Q: The target is the sulfur reduction protein DsrE from Bacteroidota, possibly one domain of it: MKKIFLTGAFLLGILLQSSAQQRPYNIVFDLTTSDTATHQRVIRWINGILTSHPDAKIEVVFYGKALDMIVKDKSIVANEVIKLATDKKVTFAACEHAMQVFNISKGQLLNGVTTVPDALYELVIKQAEGYGYIKVTN

The starting antibody Fv, numbered sequentially along each chain, is: VH: EVQLQQSGAELVKPGASVKLSCTASGFTLTNSLMHWVKQRPEQGLEWIGRIHAANDLTRYDPKFQGKATITADTSSNSAYLQVSSLTSEDTAVYYCARADVVWVSMDYWGQGTSVTVSS VL: DIQMTQTTSSLSASLGDRVTISCRASQDIEGDINWYQQKPDGTVKLLIYYASKLQSGVPSRFSGSGSGTDYSLTISNLEQEDVATYFCQQFYTDDYTFGGGTKLEIK

Structure prediction before any mutation:
């Protein structure tokens, strides 16, 4: 129970610097489509961001049919997802409620993909943490 | 070093089927998308479809749905195109091509296989 | 279905010329376009990917540009080996389409 106070001290340091400091390039993507051209585009966006801003924090939140991008045997970008996730470049977060709807177990997820209980709550929390929000269309 | 070797020319009768092969060397088929492209005499390039060999996921242009069948055999590092119910409209050169999964660029092409449909 | 239009089907130019080949998409494709060269013997090679990125091994006299619906391929110093047909191709959707091609000849 005694580990939470360290987070408070760090946040106070950030507030004292706010007038002179540029915002970190941190992004949370909201992804719902099964369109594979869109999955490939998200990978291209991530690679471009990491090239220009190597310390950017990037999360992709999956619900709906977007789960196809991160399920074994359904993804055409599986190797790219695995590499980005296991190298800790990107957090790929699958919605557990959506997994139940589509009958997907955690063992079916690509290596390095994590889960969150609820996609909408995760998106709210990341925005509260200062992440920029991008809704991925198509 | 990367090469796509296609099977030889085919002379076939209307109503038959033909199965063309494309064998990869210098890379493993499971790491890419394999495309098939048709070119009729003195005409442009026409996309038929693609396969992700690692999981057998295919996609076809609607006008080839039911006409063309794309398969892959990872043990022989080969992709295949079957064209059924052949007509004179199927007389063409058929290319296979490797595409990068991120940039979707067909960066290596086979030499093409000529198919002639004649009675 | 996204239509890719190359309005110039045939183009004649002199050695050393700067040549521009145009391609128009029926909708915004956000730079999701590739360019291919088909030599007279049928050999097909990738030249430019993602609108402006030069493929490895392709001479730097080739370049790509454009955005939205309008894209071009430029050859800055035409050489005899550039006699070919040039095709654009979109990958914005999974129903990939090619332009009709532009045949380039040397006067």
């Amino acid at each position: 129970m005694k580990k939470i106070f360290l987070t408070g001290a760090f946040l106070l340091g950030i507030l004292l610097q706010s007038s002179a400091q540029q915002r970190p390039y941190n992004i949370v993507f909201d992804l719902t489509t099964s369109d594979t051209a869109t999955h490939q585009r998200v990978i291209r966006w991530i690679n471009g961001i990491l090239t220009s801003h190597p310390d950017a924090k990037i999360e992709v939140v999956f619900y709906g049919k977007a789960l196809d991008m991160i399920v074994k045997d359904k993804s055409i970008v599986a190797n790219e997802v695995i590499k980005l996730a296991t190298d800790k470049k990107v957090t790929f977060a699958a919605c557990e409620h959506a997994m139940q709807v589509f009958n997907i177990s955690k063992g079916q997820l690509l290596n390095g993909v994590t889960t969150v209980p609820d996609a909408l709550y995760e998106l709210v929390i990341k925005q509260a943490e200062g992440y920029g929000y991008i809704k991925v269309t198509n | 070093e990367v090469q796509l070797q296609q099977s030889g020319a085919e002379l076939v009768k209307p109503g038959a089927s033909v199965k063309l092969s494309c064998t990869a060397s210098g890379f493993t088929l499971t790491n890419s998308l394999m495309h098939w492209v048709k070119q009729r005499p003195e005409q442009g390039l026409e996309w038929i479809g693609r396969i992700h060999a690692a999981n057998d996921l295919t996609r076809y242009d609607p006008k080839f749905q039911g006409k063309a069948t794309i398969t892959a055999d990872t043990s022989s590092n080969s992709a295949y195109l079957q064209v059924s119910s052949l007509t004179s409209e199927d007389t063409a050169v058929y290319y296979c091509a490797r595409a990068d999964v991120v940039w979707v660029s067909m960066d290596y092409w086979g030499q093409g296989t000529s198919v002639t449909v004649s009675s | 279905d996204i239509q890719m239009t190359q309005t110039t089907s045939s183009l004649s130019a002199s050695l050393g010329d700067r040549v521009t080949i145009s391609c128009r998409a029926s909708q915004d494709i956000e730079g999701d376009i590739n360019w291919y060269q088909q030599k007279p013997d049928g050999t097909v090679k990738l030249l430019i990917y993602y609108a402006s990125k030069l493929q490895s091994g392709v001479p730097s006299r080739f370049s790509g540009s454009g955005s939205g619906t309008d894209y071009s391929l430029t050859i800055s110093n035409l050489e005899q080996e550039d006699v070919a047909t040039y095709f654009c191709q979109q990958f914005y959707t999974d129903d990939y389409t090619f332009g009709g091609g532009t045949k380039l000849e040397i006067k």

A: All structures and changes in binding described here are computed, not measured.

Q: How does heavy Leu33His + heavy Arg50His + light Asp94Tyr fare?

A: Heavy Leu33 grazes target Gln40, and heavy Arg50 hydrogen-bonds to target Thr36. Light Asp94 bonds to target Thr36 and the Ala37 backbone, close to the like-charged Asp35. Predicted binding is far weaker. The mutant has no reliable modelled placement, so its contacts are unknown and no single mutation can be blamed.

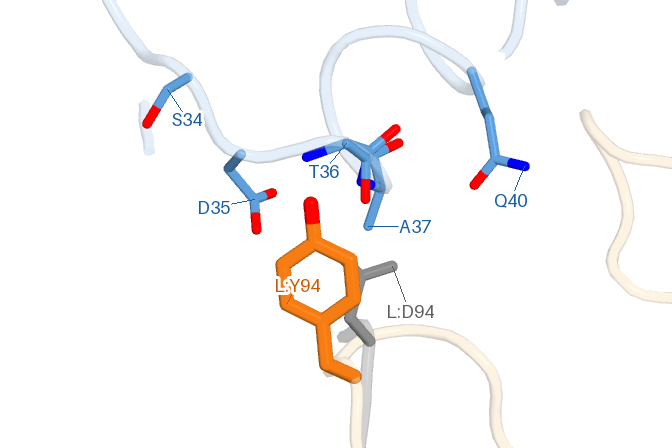
Light Asp94Tyr is overlaid on the starting pose near target Asp35, Thr36 and Ala37, with the old side chain gray, the new one orange and target residues blue. Here and below, any dashes link polar atoms that lie close in one sampled model; the text goes by what most predictions agree on, which may be fewer bonds.

Q: What about light Phe91Asp?

A: The phenylalanine rests against target Arg44. The mutant ranks lower. Aspartate only brushes target Ala37 and Arg41 and forms no salt bridge, so the ring's broad surface probably serves Arg44 better than a short acid.

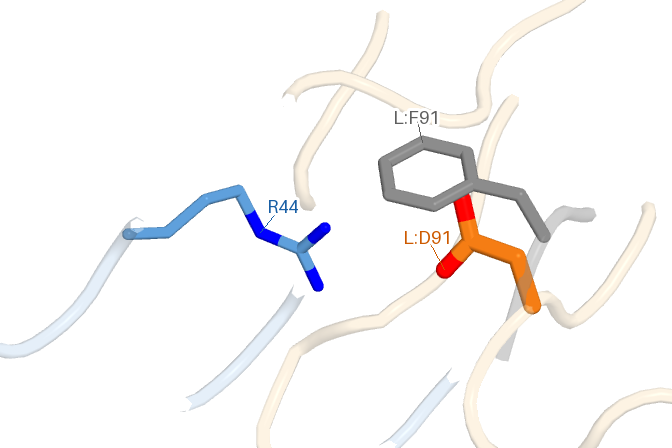
Light Phe91Asp is shown with target Arg44.

Q: And heavy Val104Gly?

A: This CDR-H3 valine leans on target Gln40. Removing its side chain is predicted to be harmless, though no improvement, and the starting design remains the incumbent. Glycine hardly reaches Gln40, but light Tyr92 gains contact with target Asn138, and light Asp94 with target Asp35 and the Thr36 backbone, which may compensate.

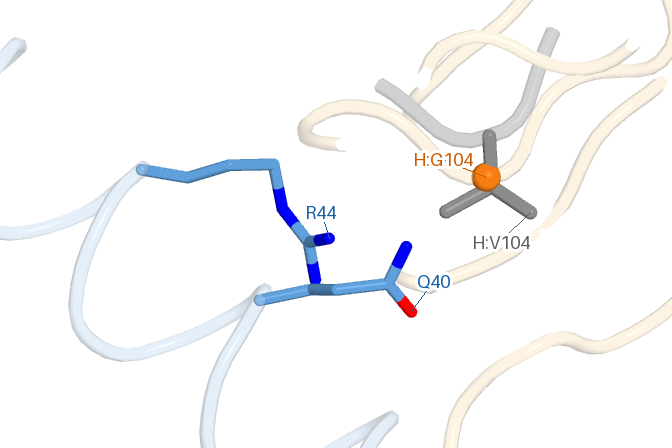
Heavy Val104Gly is shown with target Gln40 and Arg44.

Q: What does heavy Val102Met do?

A: The valine nestles against target Ile43, Arg44 and Glu80, with a backbone hydrogen bond to Arg44. The mutation is predicted to diminish binding sharply. Methionine keeps all these contacts, so they do not explain the loss; perhaps the site suits a compact, branched side chain.

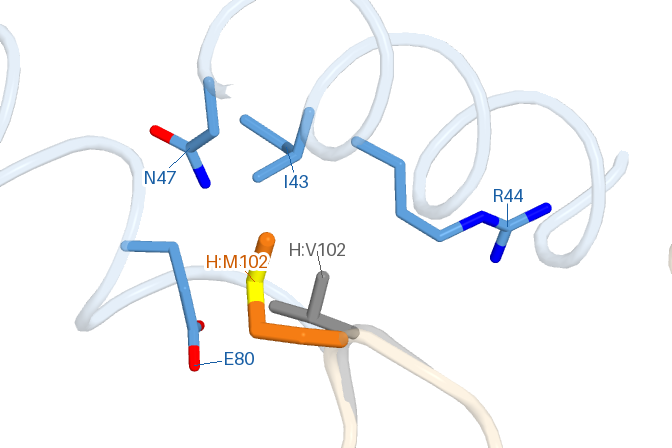
Heavy Val102Met is shown among target Ile43, Arg44, Asn47 and Glu80.

Q: What happens with light Asp32Glu?

A: This CDR-L1 aspartate forms salt bridges with target Arg41 and Arg44. Predicted binding is stronger, and the mutant becomes the incumbent. Glutamate keeps both bridges and also lies against Arg41, while heavy Val101 gains contact with target Val77. The extra methylene probably lets the acid meet both arginines more comfortably.

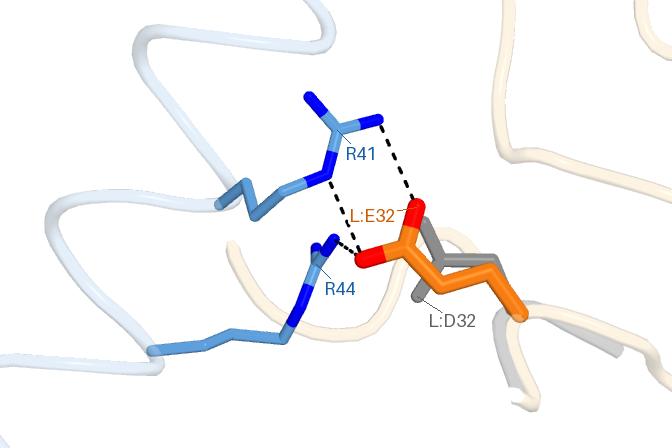
Light Asp32Glu is shown with target Arg41 and Arg44.

Q: How about heavy Arg50Tyr + Val101Ala + Trp103Tyr?

A: Heavy Arg50 hydrogen-bonds to target Thr36, heavy Val101 touches target Val77 and makes a backbone bond to Gln40, and heavy Trp103 lies against target Arg44. The mutant ranks far below the incumbent. Tyr50 merely skims Thr36 and target Ile76, Ala101 keeps its backbone bond but loses Val77, and Tyr103 still meets Arg44. The lost bond and smaller surfaces could all contribute.

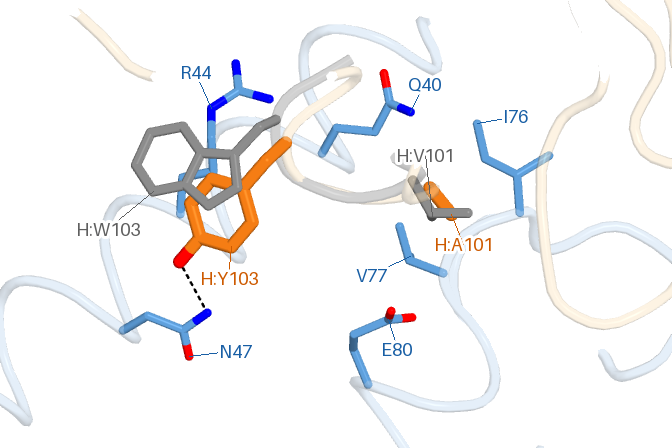
Heavy Val101Ala and Trp103Tyr are shown with target Gln40, Arg44, Val77 and Glu80.

Q: What comes of light Asp94Ser?

A: This CDR-L3 aspartate bonds to target Thr36 and the Ala37 backbone and touches Ala37, but sits near the negative Asp35. The mutation is predicted to boost binding and joins the incumbent. Serine keeps both hydrogen bonds and adds one to Asp35, while heavy Val104 settles against target Gln40. A small hydroxyl likely turns a repulsive neighbor into a partner.

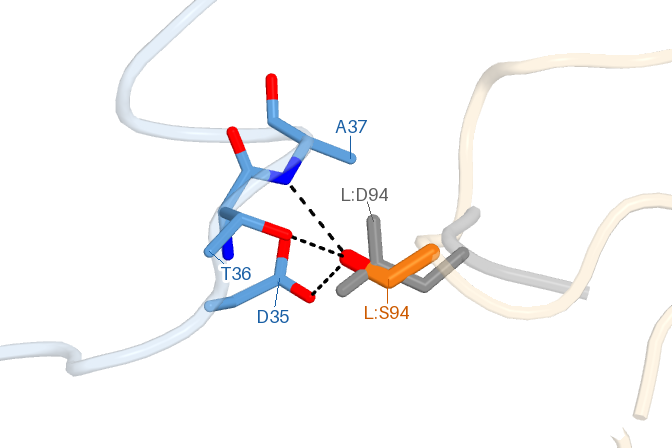
Light Asp94Ser is shown with target Asp35, Thr36 and Ala37.

Q: Does heavy His52Phe change anything?

A: The histidine, in CDR-H2, contacts target Ile76. The mutant ranks about level with the incumbent and is not kept. Phenylalanine covers target Ser75 as well as Ile76, and heavy Asn31 presses against target Asn79, but the extra contact brings no evident gain.

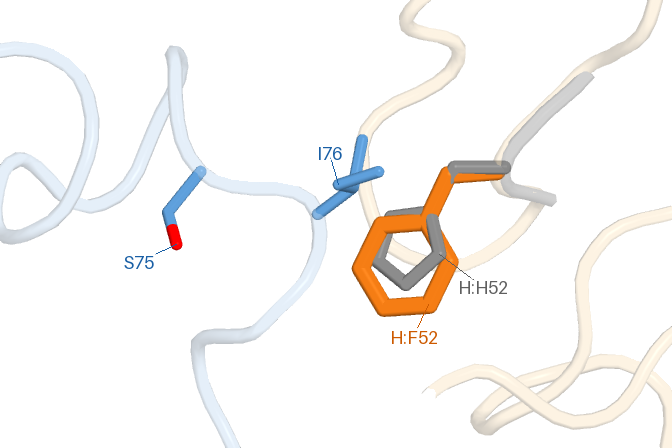
Heavy His52Phe is shown with target Ser75 and Ile76.

Q: And light Ser94Arg?

A: The serine hydrogen-bonds to target Asp35, Thr36 and the Ala37 backbone. Predicted binding is weaker. Arginine lies against Asp35 and forms a salt bridge with it, but the bonds to Thr36 and Ala37 disappear. One charge pair apparently cannot replace that close network.

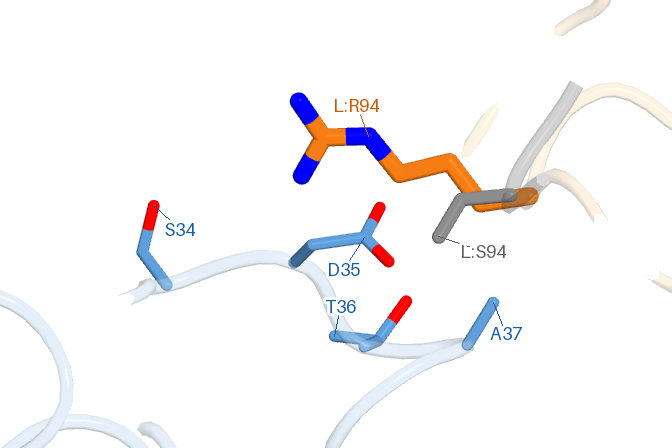
Light Ser94Arg is shown with target Ser34, Asp35, Thr36 and Ala37.

Q: What about heavy Leu33Phe + light Phe91Ser + light Tyr96Asn?

A: In the incumbent, heavy Leu33 contacts target Ile76, light Phe91 rests against target Arg44, and light Tyr96 grazes target Gln40. The combination is predicted to be very harmful. Phe33 still meets Ile76, but Ser91 only brushes target Ala37 and Arg41, Asn96 has no lasting contact, and light Ser94 loses its bond to target Asp35. Losing the ring at 91 may matter, as it seems to with aspartate, but this mutant cannot separate the causes.

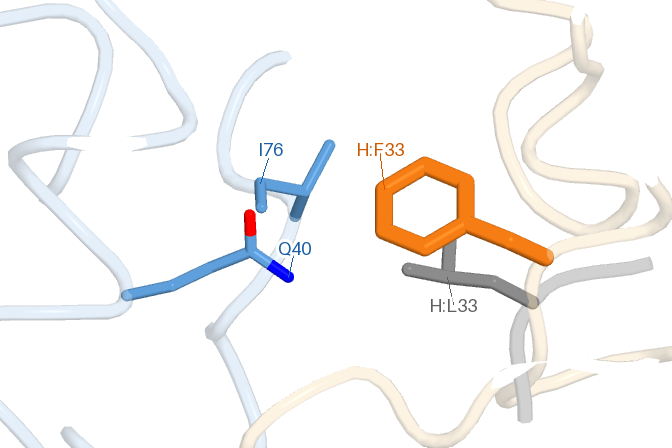
Heavy Leu33Phe is shown with target Gln40 and Ile76.

Q: How does light Glu32Asp do?

A: The glutamate lies along target Arg41 and salt-bridges both it and Arg44. The reversal ranks lower. Aspartate retains the bridges but loses the close fit against Arg41, again suggesting that length matters as well as charge.

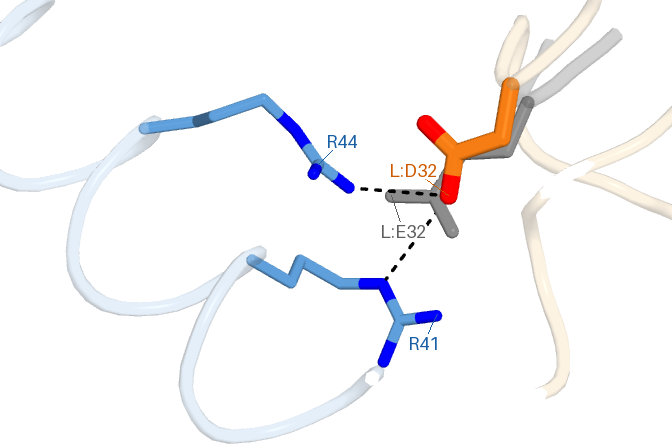
Light Glu32Asp is shown with target Arg41 and Arg44.

Q: What is the effect of heavy Val102Asn?

A: The valine fits against target Ile43, Arg44 and Glu80. Predicted binding is much weaker. Asparagine keeps the backbone bond and contact with Arg44 but loses Ile43 and Glu80. Since both this similarly sized polar residue and the longer methionine do badly, the site probably needs valine's shape and nonpolar surface together.

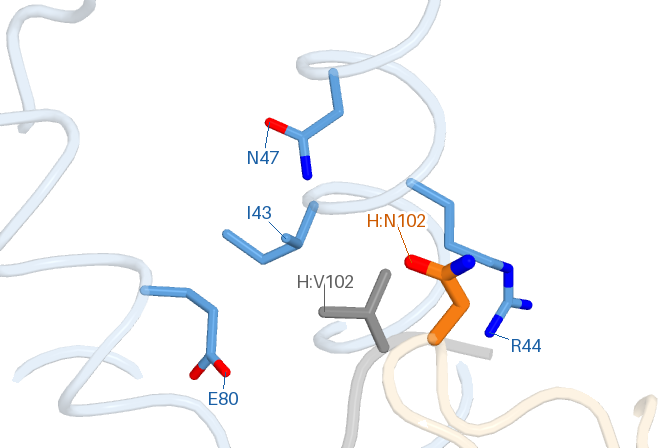
Heavy Val102Asn is shown among target Ile43, Arg44, Asn47 and Glu80.

Q: And heavy Leu33Arg?

A: This CDR-H1 leucine sits against target Ile76. The mutant ranks far lower. Arginine still touches Ile76 and even hydrogen-bonds to its backbone, but heavy Leu57, Val102 and Val104 lose their contacts with target Lys74, Ile43 and Gln40, respectively. The long, charged side chain seems to unsettle the surrounding interface.

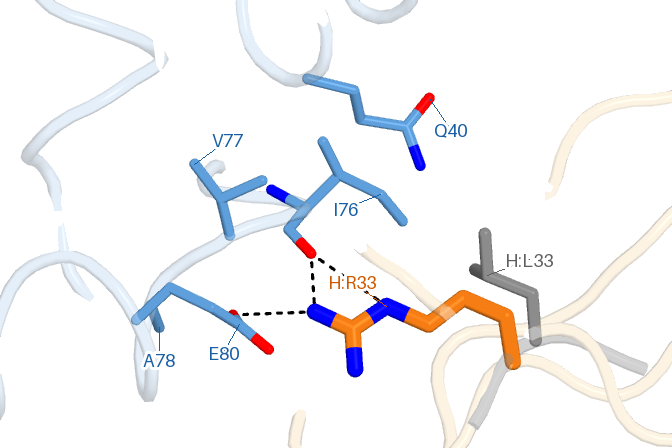
Heavy Leu33Arg is shown with target Gln40, Ile76, Val77 and Glu80.

Q: How does heavy His52Phe + heavy Leu57Val + light Tyr92Trp fare?

A: Heavy His52 touches target Ile76, heavy Leu57 touches target Lys74 and Ile76, and light Tyr92 lies against target Arg41, with a backbone hydrogen bond to it. Together the mutations are predicted to be helpful, and all three enter the incumbent. Phe52 adds target Ser75, while Val57 and Trp92 keep their predecessors' contacts. Heavy Asn31 gains contact with target Asn79, and heavy Asn55 bonds to the target Lys72 backbone. Because His52Phe alone makes little difference, the gain probably involves one or both of the others, perhaps through a snugger fit on the target loop or a wider ring against Arg41.

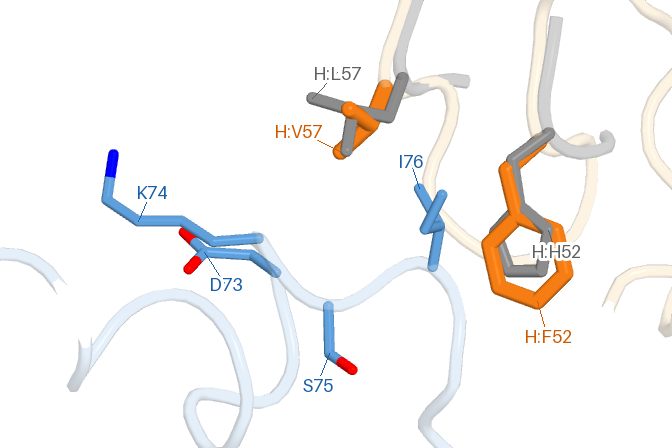
Heavy Leu57Val and His52Phe are shown with target Asp73, Lys74, Ser75 and Ile76.

Q: What about heavy Phe52Tyr?

A: The phenylalanine covers target Ser75 and Ile76. Predicted binding is essentially unchanged, and the incumbent stays. Tyrosine makes the same contacts, though heavy Asn31 no longer presses against target Asn79. The ring seems to do the work, with little use for a hydroxyl.

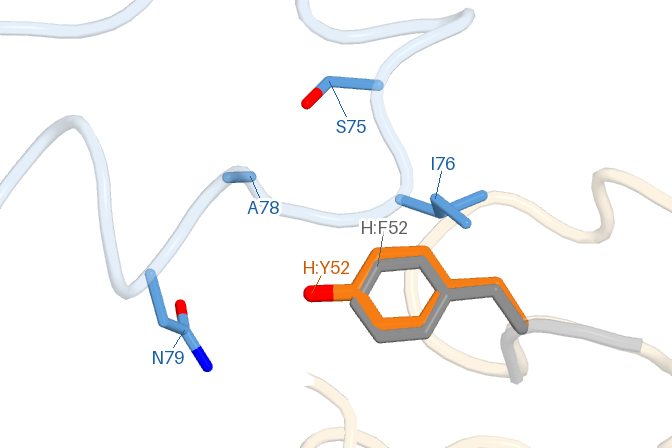
Heavy Phe52Tyr is shown with target Ser75, Ile76, Ala78 and Asn79.

Q: What does light Tyr50Arg do?

A: This CDR-L2 tyrosine only just reaches target Arg44. The mutation is predicted to diminish binding. Arginine finds no stable partner, and its positive charge may be unwelcome near Arg44.

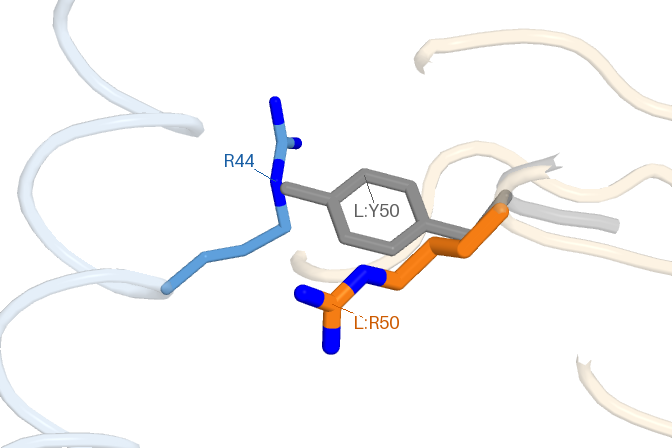
Light Tyr50Arg is shown with target Arg44.

Q: And heavy Leu33Ser?

A: The leucine rests against target Ile76. The mutant ranks below the incumbent. Serine makes no persistent contact, heavy Asn31 loses its bond and contact with target Asn79, and heavy Val101 loses target Glu80. Taken with the arginine result, this suggests that a medium nonpolar side chain here also supports its neighbors.

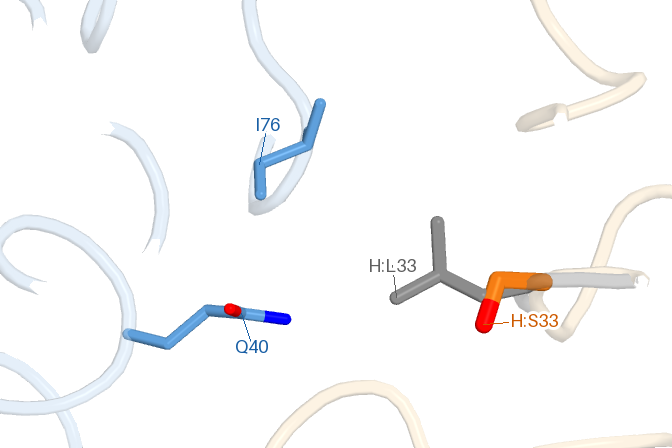
Heavy Leu33Ser is shown with target Gln40 and Ile76.

Q: Which design is best overall?

A: It carries heavy His52Phe + Leu57Val and light Asp32Glu + Tyr92Trp + Asp94Ser. Its interface is modelled confidently, and its predicted binding is far stronger than the starting design's.

Its sequence is: VH: EVQLQQSGAELVKPGASVKLSCTASGFTLTNSLMHWVKQRPEQGLEWIGRIFAANDVTRYDPKFQGKATITADTSSNSAYLQVSSLTSEDTAVYYCARADVVWVSMDYWGQGTSVTVSS VL: DIQMTQTTSSLSASLGDRVTISCRASQDIEGEINWYQQKPDGTVKLLIYYASKLQSGVPSRFSGSGSGTDYSLTISNLEQEDVATYFCQQFWTSDYTFGGGTKLEIK

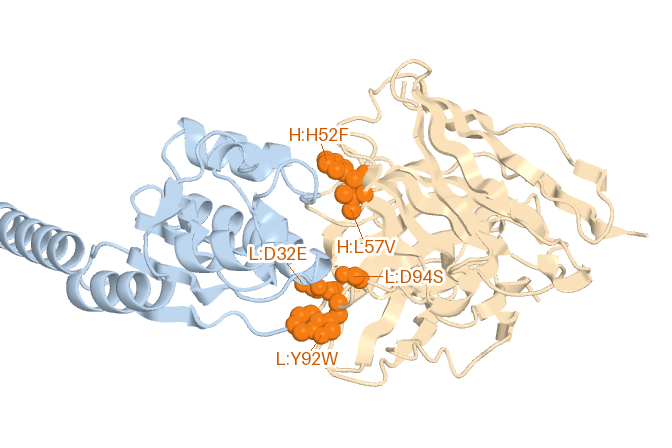
The final complex shows the target in pale blue and the binder in pale orange, with side chains that differ from the start as orange spheres.

Q: What does this target want from a binder?

A: Around the helical target residues Arg41 and Arg44, the predictions favor a long acid, glutamate at light 32, accompanied by aromatic rings at light 91, light 92 and heavy 103. Against target Ile43, Arg44 and Glu80 they strongly favor valine at heavy 102, whereas the side chain at heavy 104 appears dispensable.

At target Asp35, Thr36 and Ala37, they favor a small hydrogen-bonding residue, serine at light 94. Heavy Arg50 also bonds to Thr36, though it is never changed alone. On the target loop around Ile76, they favor leucine at heavy 33 and accept several rings at heavy 52, with heavy Val57 alongside and heavy Asn31 and Asn55 supplying hydrogen bonds.

The predictions argue against a longer or polar residue at heavy 102, arginine or serine at heavy 33, either charge at light 94, arginine at light 50, and giving up the ring at light 91. A new salt bridge or hydrogen bond is not expected to help when it costs the fit around it.